Biochemist: The starting design is an 83-residue minibinder: NNSENEEDDERFFEKVIKFVKEQGLDLSGVDLNSGKSLASKIRALMKFIEAYIKKSDDLEMAERLVLRHHRLEKIYERLKRQQ

Its target is the chemotaxis protein CheY from Acidobacteriota: MPRILVIDDSALMREVLGRHLEKAGFDVEAWMPDSVFEVSERLAATKPDLVLCDYQMPGVNGLSVAKMALKADPRPKVVVLTAFRDPEIEANLKKFGVARVLHKPLKAAPLIEALQEILQASSA

The two are predicted to dock like this:
């Protein structure tokens, strides 16, 4: 069962994403770090296959969170959700190794399909 | 001044009502006009938003509602402290 760490500053969104992803067959932990320095420790403990991270989070920089996740060993796939439609931001995220940038508005089904594709691609 | 804060709080509450209606969401089952306190109306709206978000598969809509819910929650907590 693939493990997903969801990072989002909203308790409501963490609950919604957790429920939909668990129904899809993922093992989900949802979390909001107090600081970017907590990310490495959480990944070492959790060892997720994928990190799903919101880009716009007050108090914690989503890019910095993504960068820290990409430094983990084992290295998870990192997917960023963003309301921004800025090609430079997308290119920058992908340059750092983010597997995919998904733009809101997204329904749960397209999100789940994208995550399944990303996780399956590593086995080929 | 409390009267200015109450006007600002009520204006924000009404903006959220307008936003929810503009998105096509049905508020007919929510008791917003019973002569209840602003705090009671805010709590009812917050519960409606929570229920909608838990059922929704529209991530952008959920994010927009979450932002409004957060500000409503701050107002609600302040009004509770004044009681």

How does the binder sit?

Structural biologist: Every structure here is computed, and every binding outcome is inferred from those models rather than measured. The binder uses its second and third helices. From helix 2, Glu50 and Ile53 rest on target Leu12, Ile53 also meets target Val16, and Lys54 makes a backbone hydrogen bond to target Arg19. Asp57, in the connecting loop, pairs its backbone with that of target Ala108.

From helix 3, Leu59 lies against target Leu17 and Leu106, Glu60 against target Pro105, and Glu63 against target Met13 and Lys104. Binder Val66 covers target Leu12 and Met13, with binder His69 also on that leucine.

Biochemist: What happens with histidine in place of binder Leu59?

Structural biologist: Predicted affinity is far lower than for the start, which remains our working design. Leucine sits between two target leucines and shares a backbone hydrogen bond with one, Leu106. The histidine candidate has no reliable placement, so I can only infer that a polar ring suits this greasy patch poorly.

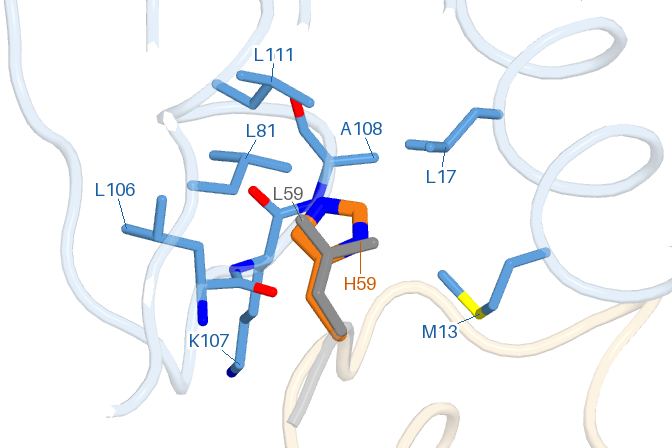
Histidine (orange) in place of binder Leu59 (gray), overlaid on the earlier pose, with target residues including Leu17 and Leu106 in blue. In every panel, a dashed line is a polar contact in that particular model; the text goes by what most predictions agree on, which may be fewer bonds.

Biochemist: And phenylalanine in place of binder Ile53?

Structural biologist: That scores below the working design. Isoleucine fits against target Leu12 and Val16, whereas this candidate's position on the target is uncertain. The ring may be too bulky for the space between the helices.

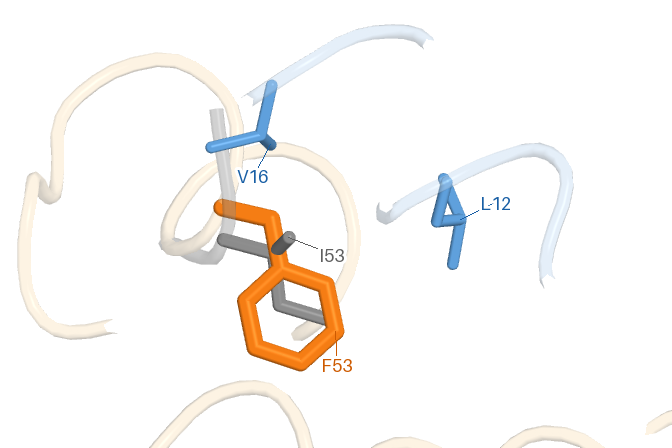
Phenylalanine in place of binder Ile53, overlaid on the earlier pose beside target Leu12 and Val16.

Biochemist: What about phenylalanine in place of binder Leu59?

Structural biologist: Predicted affinity is about the same, so leucine stays. The ring still meets target Leu17 and Leu106 and extends to Val16, His20, Lys107, Ala108 and Leu111, though the backbone hydrogen bond goes. This site seems to accept a larger hydrophobic group without rewarding it.

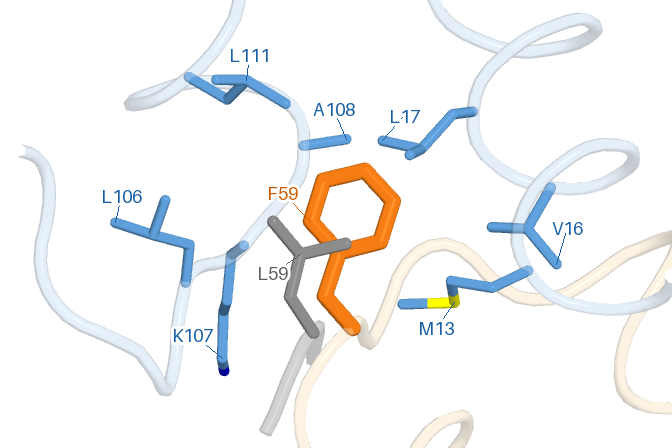
Phenylalanine in place of binder Leu59, among target Val16, Leu17, Leu106 and Leu111.

Biochemist: How does isoleucine in place of binder Lys55 fare?

Structural biologist: It scores above the start and becomes the working design. This helix 2 lysine has no stable contact with the target, and isoleucine only grazes target Arg19. Nearby, binder Ile53 gains a backbone hydrogen bond to that arginine, and binder Lys54 settles against target Glu15. The benefit may be indirect, through how the helix end sits.

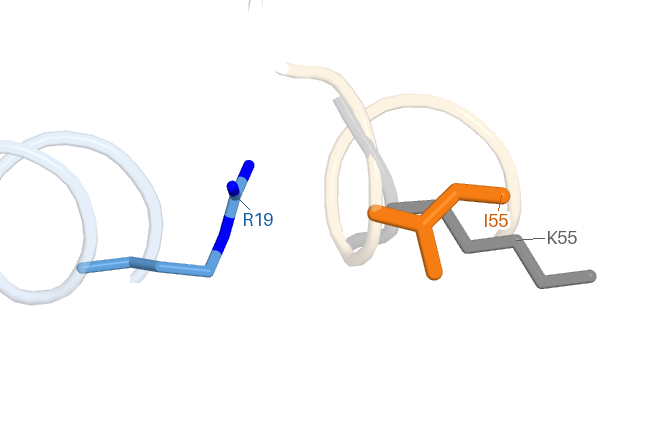
Isoleucine in place of binder Lys55 near target Arg19, with the old binder overlaid on the new pose.

Biochemist: Alanine in place of Val66, on the binder's third helix?

Structural biologist: Predicted affinity is lower. Valine presses on target Leu12, while alanine merely brushes target Ser10, Leu12 and Met13. Binder His70 gains a hydrogen bond to target Asp9, but packing is lost at target Glu15 and Leu106. A methyl group is probably too small to cover this surface.

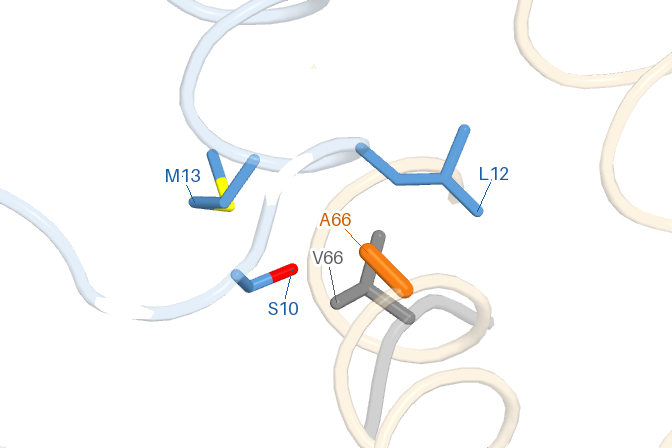
Alanine in place of binder Val66, with target Ser10, Leu12 and Met13.

Biochemist: What does methionine in place of binder Glu63 do?

Structural biologist: Predicted affinity is higher, and the mutation is carried forward. Glutamate lies against target Met13, Pro105 and Leu106, hydrogen bonding to the last one's backbone. Methionine gives up that bond, keeps the packing and adds target Leu17 and Lys104. An uncharged chain plausibly suits this largely nonpolar site better. Elsewhere, binder Ser56 gains a backbone hydrogen bond to target His20, and binder Glu60 takes over from Leu59 in touching target Leu106.

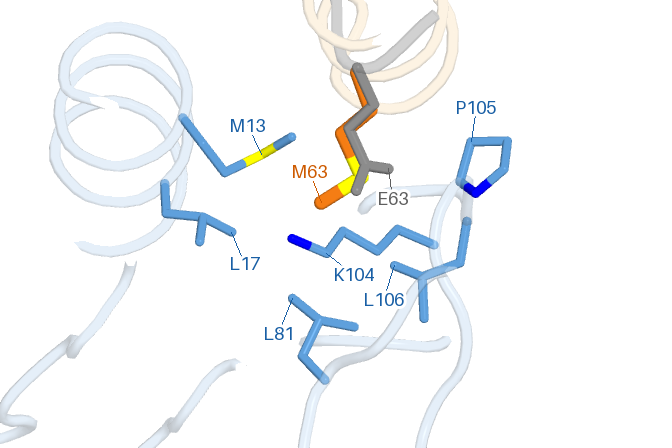
Methionine in place of binder Glu63, among target Met13, Leu17, Lys104, Pro105 and Leu106.

Biochemist: And arginine in place of binder Leu59?

Structural biologist: This candidate scores far below the working design. Leucine now rests on target His20 and Ala108, and with arginine no dependable binding arrangement emerges. Burying a long, charged side chain there is likely to be costly.

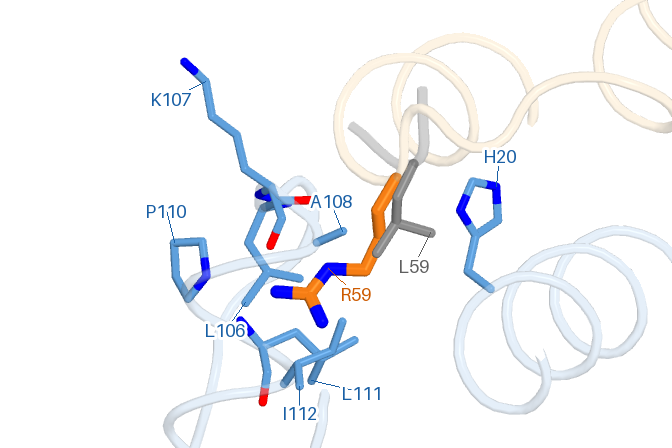
Arginine in place of binder Leu59, overlaid on the earlier pose near target His20, Ala108 and Leu111.

Biochemist: In the binder's loop, what about alanine in place of Asp58?

Structural biologist: Predicted affinity is far lower. Aspartate only skims target His20, and the alanine candidate cannot be placed with confidence, so contacts don't explain the drop. Aspartates often cap the start of a helix, and this one might do so for helix 3.

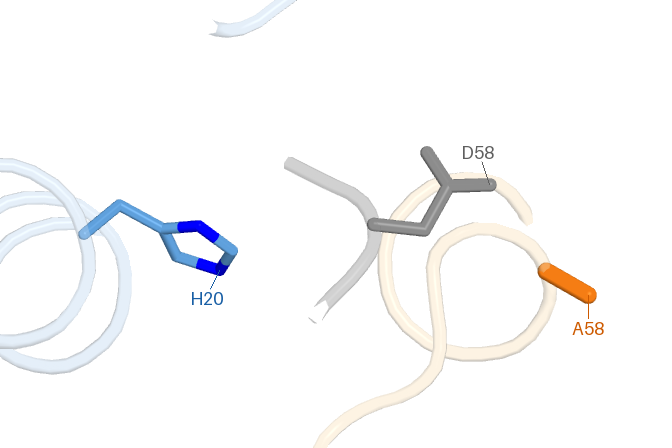
Alanine in place of binder Asp58, overlaid on the earlier pose beside target His20.

Biochemist: Isoleucine in place of binder Met63?

Structural biologist: It scores about level, and methionine is retained. Isoleucine keeps target Met13, Lys104 and Pro105 but misses Leu17 and Leu106. Binder Glu60 swaps its contact with target Pro105 for a salt bridge to Lys107, and binder Leu67 reaches target Met13. Either hydrophobic side chain appears to serve.

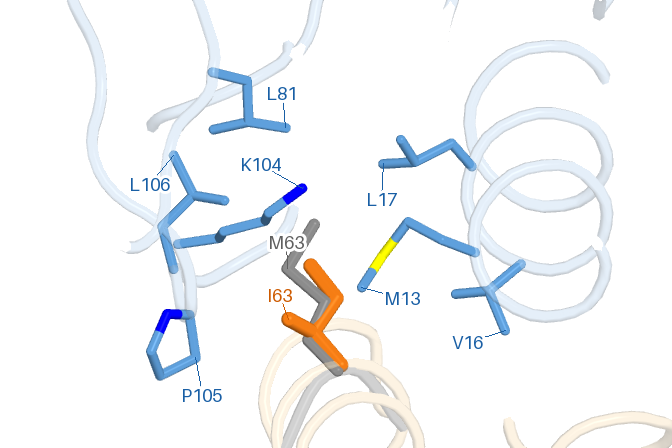
Isoleucine in place of binder Met63, with target Met13, Leu17, Lys104 and Pro105.

Biochemist: How about glutamate in place of binder Leu59?

Structural biologist: That scores far below the working design. Where leucine meets target His20 and Ala108, glutamate forms salt bridges with target Arg19 and Lys23 and a hydrogen bond to His20. However, binder Lys54 and Ser56 lose their backbone bonds to target Arg19, and binder Ile53 leaves target Val16. The new charge pairs apparently cannot repay the loss of a hydrophobic anchor and those bonds.

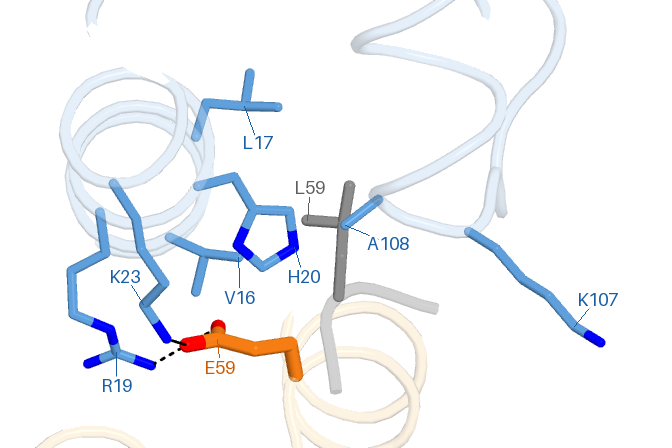
Glutamate in place of binder Leu59, with target Arg19, His20, Lys23 and Ala108.

Biochemist: What follows from proline in place of binder Asp57?

Structural biologist: Predicted affinity hardly moves, and aspartate stays. Its salt bridge to target Lys23 gives way to a glancing contact between proline and target His20. The bridge may add little, as is common for charge pairs exposed to water.

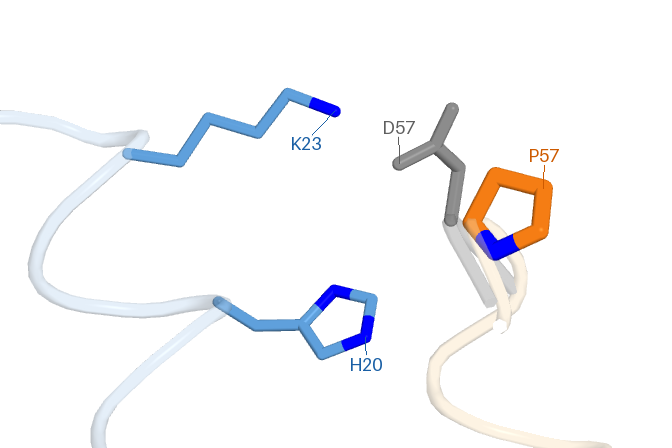
Proline in place of binder Asp57, near target His20 and Lys23.

Biochemist: And leucine in place of binder Ile53?

Structural biologist: The two score about alike, leaving the working design unchanged. Both side chains contact target Leu12 and Val16, and the backbone bond to target Arg19 persists, as one might expect from hydrophobic residues of equal size.

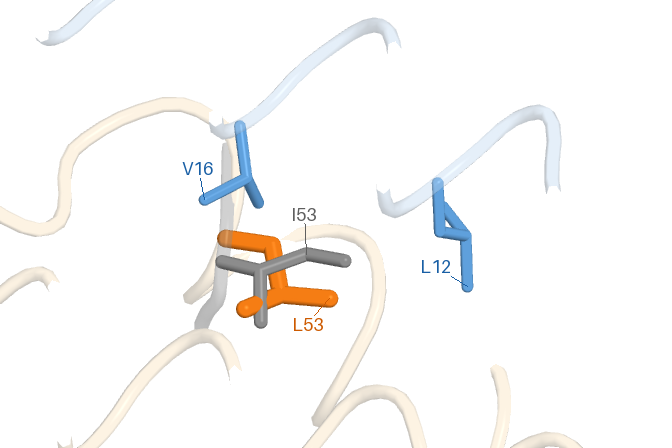
Leucine in place of binder Ile53, beside target Leu12 and Val16.

Biochemist: Tyrosine in place of binder Val66?

Structural biologist: Here predicted affinity is lower. Valine spans target Leu12 and Met13, whereas tyrosine lies on target Ser10 and Met13. Binder Leu59 picks up target Val16, but binder Glu60, Ala62 and Met63 lose target Pro105, Val16 and Leu17, respectively. Together with the alanine result, this suggests a site sized for something like valine.

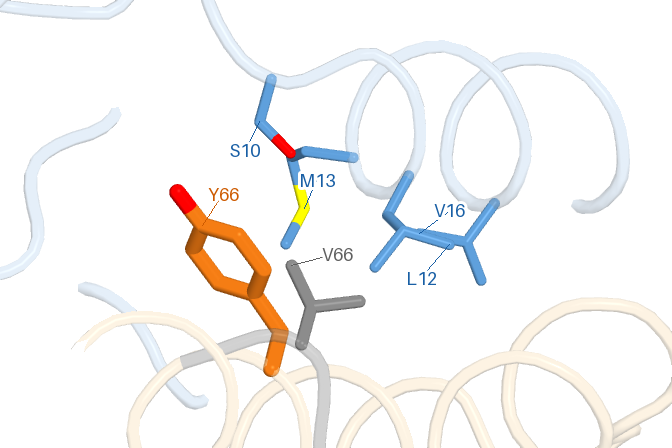
Tyrosine in place of binder Val66, with target Ser10, Leu12, Met13 and Val16.

Biochemist: What does histidine in place of binder Leu59 do in the present working design?

Structural biologist: It scores far below here too. Histidine keeps leucine's contacts with target His20 and Ala108, adds target Lys107, and hydrogen bonds to that same His20. Yet the backbone bonds from binder Lys54 to target Arg19 and binder Ser56 to target His20 disappear. As with glutamate, a polar group seems to find partners at its neighbours' expense.

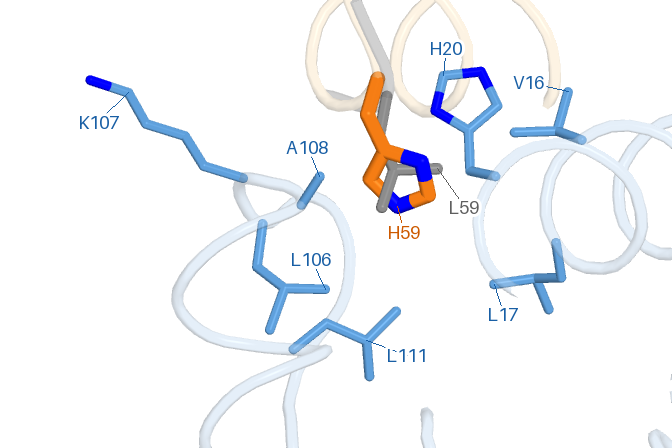
Histidine in place of binder Leu59, among target His20, Lys107 and Ala108.

Biochemist: And alanine in place of binder Ile53?

Structural biologist: Predicted affinity is higher, so this becomes the working design. Alanine keeps target Leu12 but gives up target Val16 and the backbone bond to Arg19; binder Ala62 also leaves that valine. In exchange, binder Lys54 reaches target Leu12, binder Asp57 forms a salt bridge with target Arg19, and binder Leu67 meets target Met13. My inference is that less bulk lets both helices seat more comfortably.

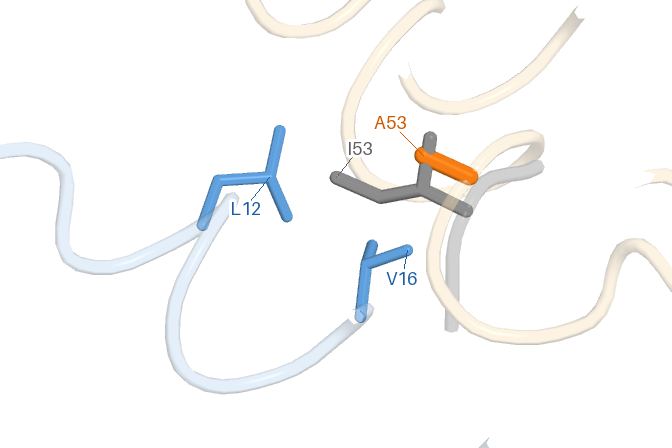
Alanine in place of binder Ile53, beside target Leu12 and Val16.

Biochemist: What about methionine in place of binder Ala53?

Structural biologist: It scores far below the alanine version. Alongside target Leu12, methionine restores the contact with target Val16 and the backbone bond to Arg19. But binder Lys54, Met63 and Leu67 come away from target Leu12, Leu17 and Met13, respectively. The longer chain may act as a wedge.

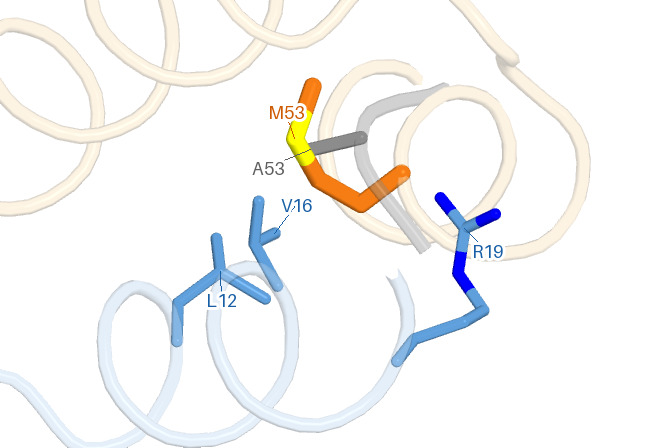
Methionine in place of binder Ala53, with target Leu12, Val16 and Arg19.

Biochemist: And phenylalanine in place of binder Ala53?

Structural biologist: Predicted affinity is again far lower, so alanine stays. The ring likewise adds target Val16, and the backbone bonds to target Arg19, while binder Lys54 loses its hold on target Leu12, Glu15 and Arg19. Extra contact at one residue can apparently cost more next door.

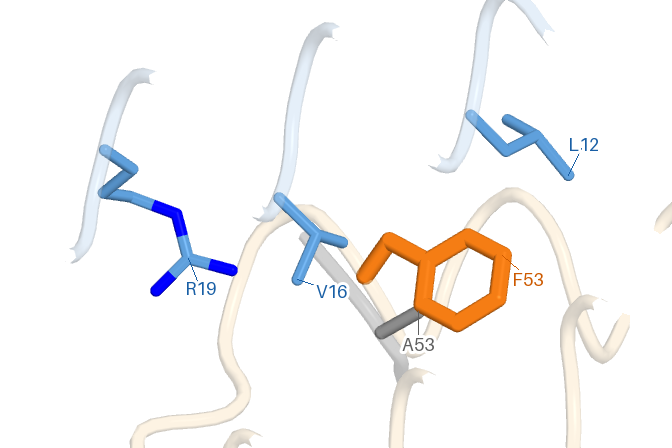
Phenylalanine in place of binder Ala53, with target Leu12, Val16 and Arg19.

Biochemist: How does leucine in place of binder Ile49 compare?

Structural biologist: It scores about the same and is not kept. This helix 2 isoleucine makes only slight contact with target Leu12, and leucine makes no lasting contact at all. Binder Ala53 also slips off that target residue. Position 49 looks peripheral.

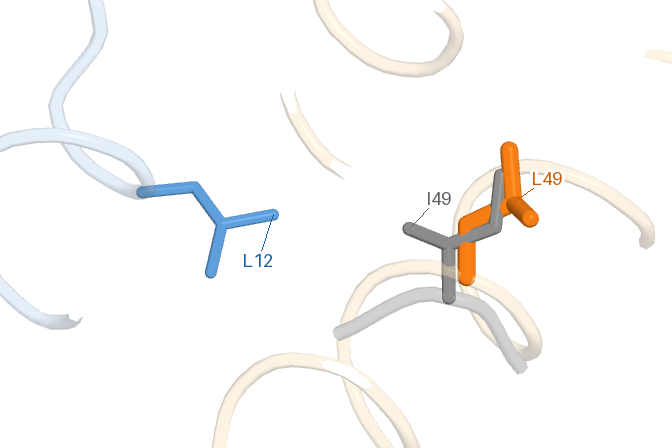
Leucine in place of binder Ile49, near target Leu12.

Biochemist: Serine in place of binder Asp57?

Structural biologist: Predicted affinity is essentially unchanged, and the working design stands. Serine gives up salt bridges to target Arg19 and Lys23 and just brushes target His20. As with proline, the charge at this loop position seems dispensable.

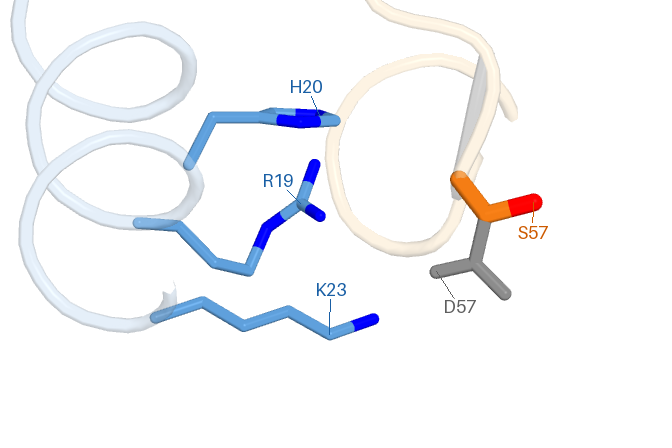
Serine in place of binder Asp57, near target Arg19, His20 and Lys23.

Biochemist: Which design ranks highest overall?

Structural biologist: The binder with alanine in place of Ile53, isoleucine in place of Lys55 and methionine in place of Glu63. Its predicted affinity is far higher than the start's, and its interface is modelled with confidence. Its sequence is: NNSENEEDDERFFEKVIKFVKEQGLDLSGVDLNSGKSLASKIRALMKFIEAYAKISDDLEMAMRLVLRHHRLEKIYERLKRQQ

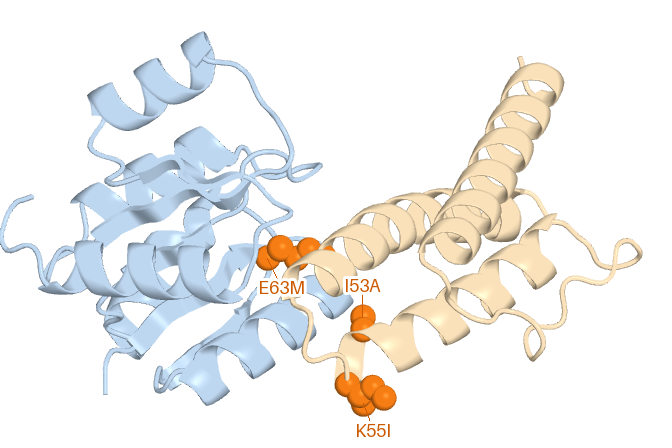
The whole final complex, with the target pale blue, the binder pale orange and the side chains that differ from the start as orange spheres.

Biochemist: So what does this target want from a binder?

Structural biologist: The predictions favor well-fitted hydrophobic side chains against the target helix bearing Leu12, Met13 and Leu17 and the adjacent stretch from Lys104 to Ala108. On the binder, that means leucine or phenylalanine at 59, methionine or isoleucine at 63, and mid-sized valine at 66. They favor a small alanine at 53, isoleucine over lysine at 55, and keeping Asp58 despite its slight contact, along with the backbone hydrogen bonds to target Arg19 and His20. Binder positions 49 and 57 tolerate the substitutions tried.

They disfavor polar or charged residues at binder position 59, bulk at 53, and either a tiny or an aromatic side chain at 66. In these models, a new salt bridge or extra contact is no guarantee of a gain, especially when the rest of the interface loosens around it.